User: Which surface of this PucR family transcriptional regulator from Actinomycetes does the nanobody cover?

Target, possibly a single domain: MSPSKDLLRTAEVFLDAGGVASIAAAHLHVHRTTLYYRLSRITETTGLDLQDGLDRLTLHLAIKAAKVCGYL

Starting nanobody: QVQLQESGGGLVQPGGSLRLSCIASGRTSSIDIVGWFRQVPGKERTFVSGIKWSDGSTYYVNSVKGRFTISRDRAKNTVYLQMNSLKPEDTAVYYCAADLDDVNSEYWGQGTQVTVSS

Reply: The modelled site is a mostly helical stretch from target His31 to Glu44, plus loop residues Asp49 and Gln51. It offers two aromatic rings, Tyr36 and Tyr37, amid polar and charged side chains. All structures and effects of changes here come from prediction, not measurement. Numbering is sequential along each chain and follows no antibody scheme.

User: What does K52E/E106L do to the nanobody?

Reply: It ranks lower than the start, which remains the parent, the design that further changes build on. A CDR2 charge is reversed and a CDR3 charge removed, but neither design is placed reliably enough for contacts to explain the loss.

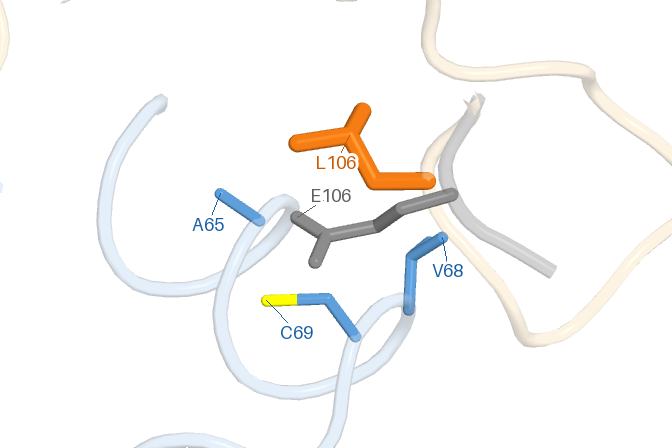
E106L near target Ala65, Val68 and Cys69, with the old binder laid onto the new pose (old side chain gray, new orange, target blue). In every panel, a dashed line is a polar contact in that particular model; the text goes by what most predictions agree on, which may be fewer bonds.

User: And S57Y/S105T?

Reply: This is a large predicted gain, and the variant becomes the parent. The nanobody now has a defined placement. Its CDR2 Tyr57 lies against target Tyr37, Ser40, Arg41 and Glu44, hydrogen-bonding to Ser40 and Glu44, while its CDR3 Thr105 only grazes target His31. Tyrosine's reach and broad ring plausibly suit this helix better than serine, though the two changes arrive together.

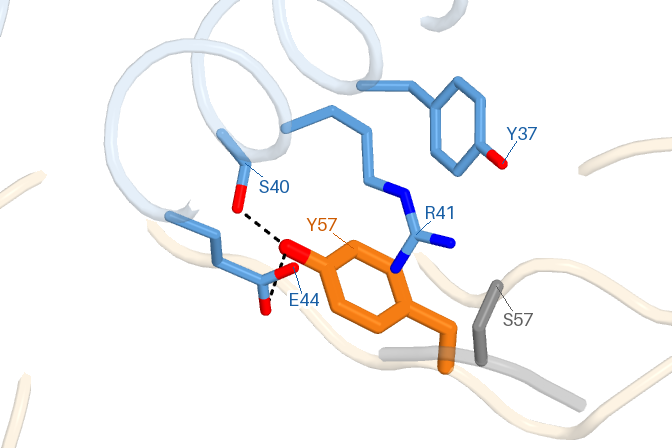
S57Y beside target Tyr37, Ser40, Arg41 and Glu44.

User: How does Y57W/E106L fare?

Reply: It ranks far lower, with no dependable placement. Tryptophan is bulkier and lacks the hydroxyl of binder Tyr57, while leucine replaces a glutamate that rests against target His31. Either could be responsible.

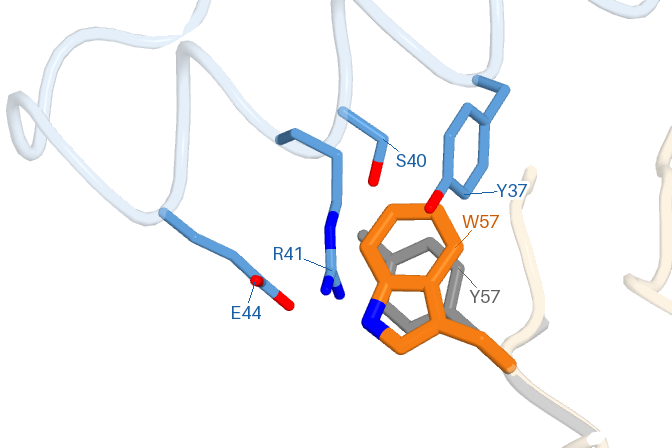
Y57W laid onto the parent's pose, with target Tyr37, Ser40, Arg41 and Glu44.

User: What about K52D/T105S?

Reply: The predicted effect is strongly negative, and the docking becomes uncertain. Binder Lys52 leans on target Tyr37 in the parent, a contact that short, acidic aspartate may be unable to make. Binder Thr105 has little contact to lose, but its role isn't isolated.

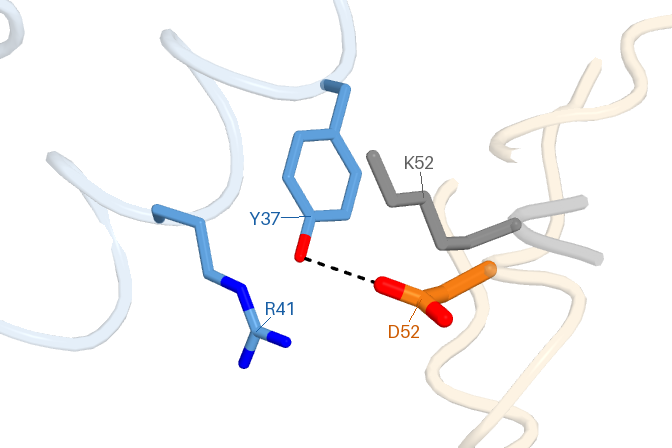
K52D with target Tyr37 and Arg41.

User: Y57N/E106L?

Reply: That is a much poorer predicted binder, without a settled position. Asparagine can hydrogen-bond but has no ring to cover the target helix as binder Tyr57 does. Losing binder Glu106 may also contribute.

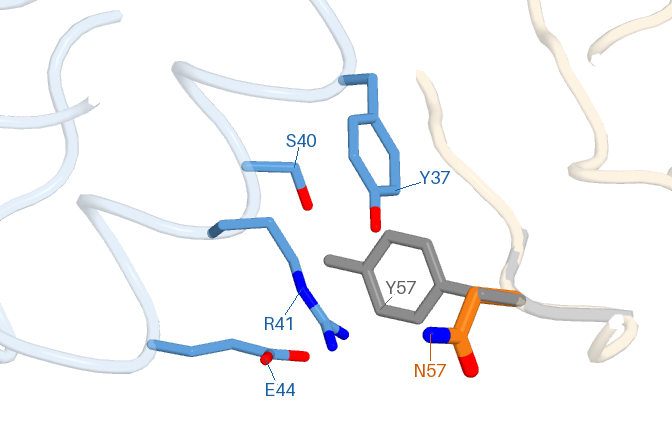
Y57N superimposed on the parent's pose, near target Tyr37, Ser40, Arg41 and Glu44.

User: What happens with K52D/E106M?

Reply: A large predicted loss follows. The side chains that meet target Tyr37 and His31 are replaced together, and the resulting complex is too uncertain to show which matters.

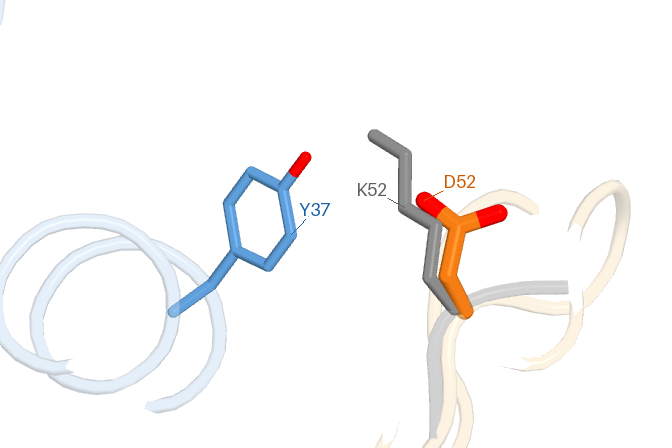
K52D laid onto the parent's pose, beside target Tyr37.

User: And K52G/Y59L, both in CDR2?

Reply: The variant ranks far below the parent and has no reliable placement. In the parent, binder Tyr59 nestles against target Tyr36, Tyr37 and Ser40 and hydrogen-bonds to the Thr33 backbone. Leucine's side chain cannot make that bond, and glycine removes the lysine side chain, so both may weaken the fit around target Tyr37.

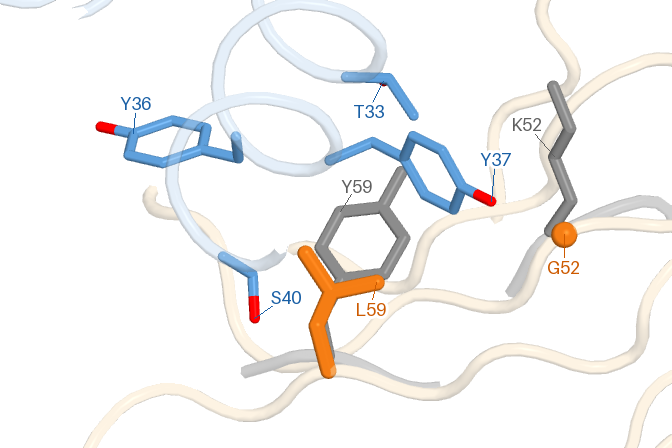
Y59L and K52G with target Thr33, Tyr36, Tyr37 and Ser40.

User: How about Y59H/E106K?

Reply: Its predicted effect is sharply negative, leaving the arrangement unresolved. Histidine may be too short to reach the target Thr33 backbone, and lysine reverses a charge near target His31.

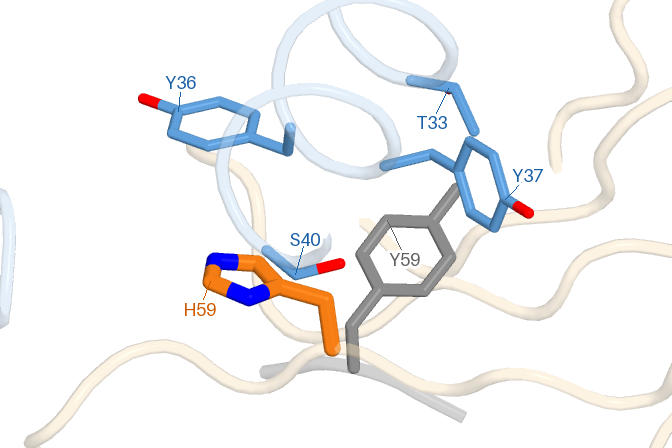
Y59H among target Thr33, Tyr36, Tyr37 and Ser40.

User: What does Y57S/N104R give?

Reply: A large predicted loss. Restoring serine removes the ring at binder position 57, and the docking is again uncertain. That fits an important role for the tyrosine, although arginine also replaces CDR3 Asn104, which brushes target His31.

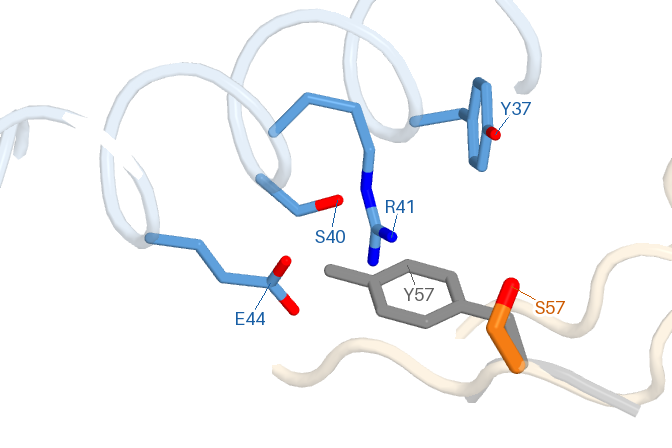
Y57S facing target Tyr37, Ser40, Arg41 and Glu44.

User: And Y57H/Y59V?

Reply: It ranks about level with the parent, which is kept. Binder His57 hydrogen-bonds to target Arg41 and Glu44, and binder Val59 sits against target Tyr37, Ser40 and Arg41.

Contacts shift elsewhere too. The binder's framework Phe37 meets target Tyr36, and its Asp99 and Glu106 bond to the backbones of target Thr34 and Arg32, respectively. Framework Arg45 and Asn62 lose their bonds to target Arg32 and Gln51. This rearrangement may compensate for the missing tyrosines.

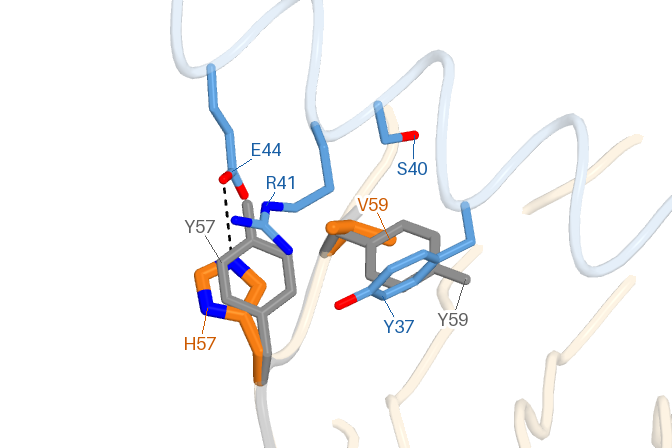
Y57H and Y59V with target Tyr37, Ser40, Arg41 and Glu44, the old binder laid onto the new pose.

User: What of D32Y/N104P?

Reply: The predicted effect is roughly neutral, so neither change is retained. In CDR1, Tyr32 skims target Thr34 and Tyr37, where aspartate has no steady contact. Binder Pro104 and Glu106 gain backbone hydrogen bonds to target His31. The contacts don't explain why these additions bring no gain.

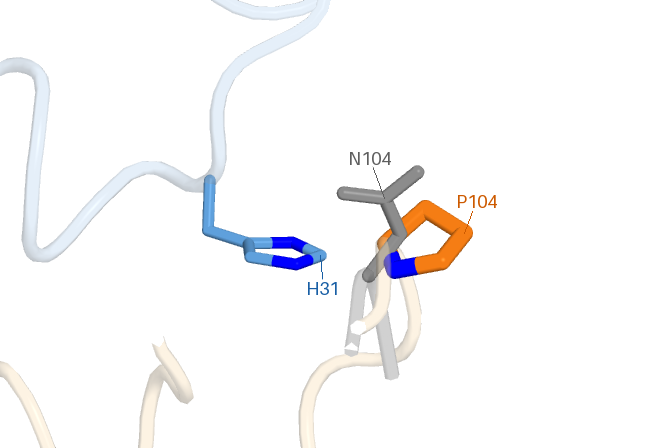
N104P next to target His31.

User: Y59M/D99Y?

Reply: This variant is a far poorer predicted binder, with no clear placement. Methionine lacks the ring and hydroxyl of binder Tyr59. In CDR3, the parent's Asp99 hydrogen-bonds to target His31 and Thr33, and a bulky tyrosine may not fit that polar spot.

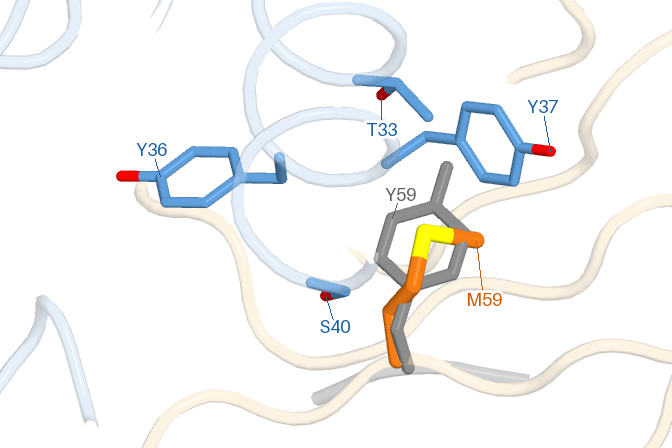
Y59M with target Thr33, Tyr36, Tyr37 and Ser40.

User: How does K52R/Y57S compare?

Reply: It ranks much lower and cannot be placed with confidence. Arginine preserves the positive charge, so removing binder Tyr57 from the target helix seems the likelier cause, though arginine's different shape could matter.

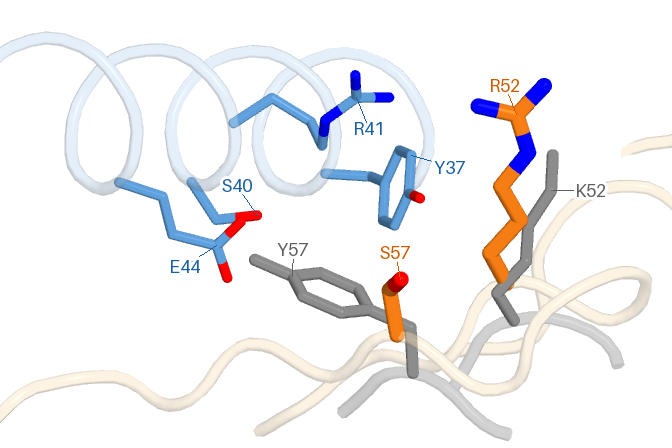
Y57S and K52R near target Tyr37, Ser40, Arg41 and Glu44.

User: What about K52E/E106L on the present parent?

Reply: Here the predicted loss is large. The pair replaces side chains touching target Tyr37 and His31, and the defined docking disappears. Keeping both CDR2 tyrosines is evidently not enough.

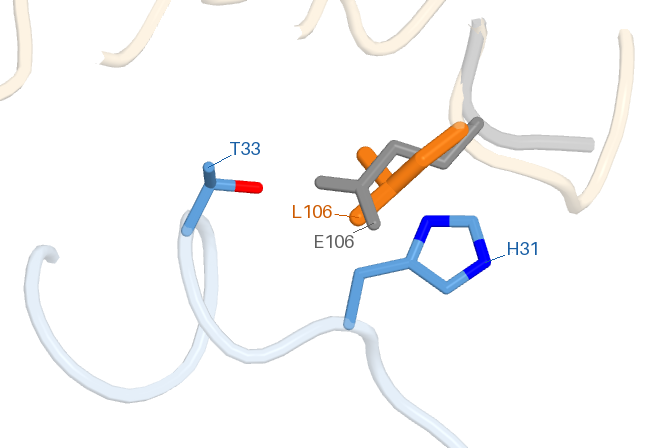
E106L overlaid on the parent's pose, with target His31 and Thr33.

User: And I33L/N104D?

Reply: It ranks higher and becomes the parent. In CDR1, Leu33 keeps isoleucine's contacts with target Thr33 and Tyr37 and adds Thr34. Binder Asp104 forms a backbone hydrogen bond to target His31, which asparagine only brushes. Binder Asp99 gives up its bonds to target His31 and Thr33, and now bonds to Thr34. Leucine's branching may fit the helix better, or aspartate may settle CDR3; their effects aren't separated.

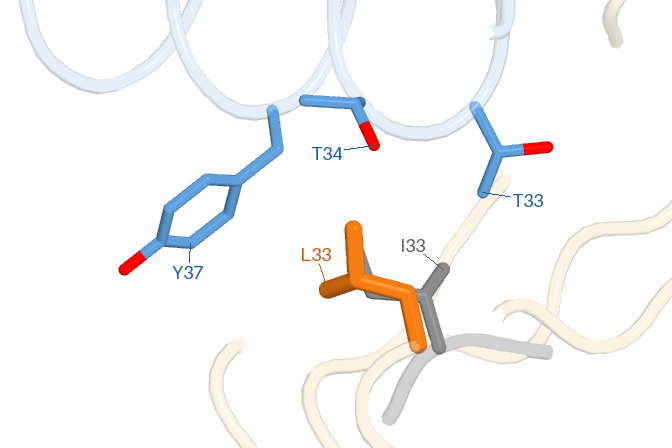
I33L against target Thr33, Thr34 and Tyr37.

User: What does L33S/D99H do from there?

Reply: The predicted effect is strongly negative. Binder Ser33 retains only a faint contact with target Thr33. Binder His99 hydrogen-bonds to target His31 but lacks aspartate's bond to Thr34, and binder Glu106 loses its bond to target Thr33. Reduced nonpolar contact and disturbed hydrogen bonding may both contribute.

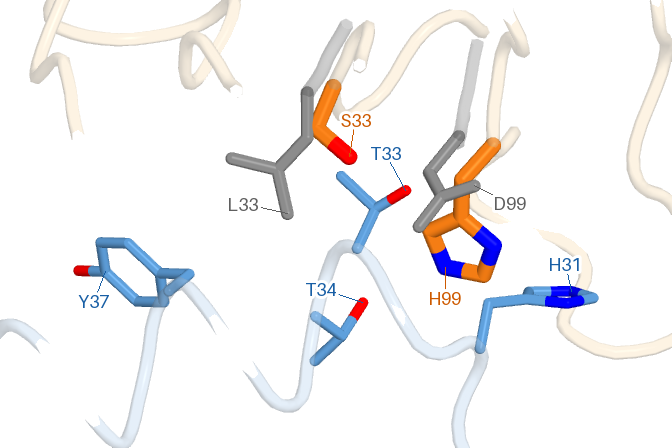
D99H and L33S with target His31, Thr33, Thr34 and Tyr37.

User: Which design is best overall?

Reply: The one carrying I33L/S57Y/N104D/S105T. It ranks far higher than the start, and its interface is predicted with moderate confidence.

Final sequence: QVQLQESGGGLVQPGGSLRLSCIASGRTSSIDLVGWFRQVPGKERTFVSGIKWSDGYTYYVNSVKGRFTISRDRAKNTVYLQMNSLKPEDTAVYYCAADLDDVDTEYWGQGTQVTVSS

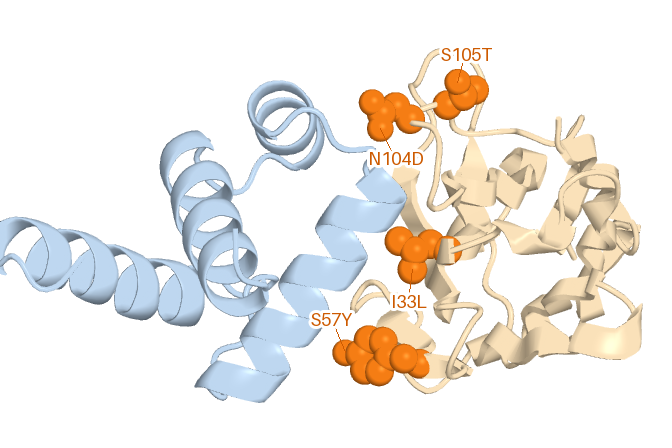
The whole final complex, target pale blue and binder pale orange, with side chains that differ from the start as orange spheres.

User: So what does this target want from a binder?

Reply: The predictions favor surrounding target Tyr37 with a nonpolar Leu33, a long Lys52, and tyrosines at binder positions 57 and 59 that combine broad contact with hydrogen bonds. His57 with Val59 is a comparable alternative in the one parent where it is tried.

Around target His31, Thr33 and Thr34, they favor a CDR3 with acidic Asp99, Asp104 and Glu106. The unchanged framework adds contacts: binder Phe37, Arg45, Phe47 and Val61 cover target Arg32, Thr33 and Tyr36, while binder Tyr60 and Asn62 reach the loop bearing target Gln51.

They disfavor variants that put serine, asparagine or tryptophan at binder position 57, put leucine, histidine or methionine at 59, shrink Leu33 to serine, or replace Lys52, Asp99 or Glu106. Every change comes paired with another, so each single-position preference remains an inference.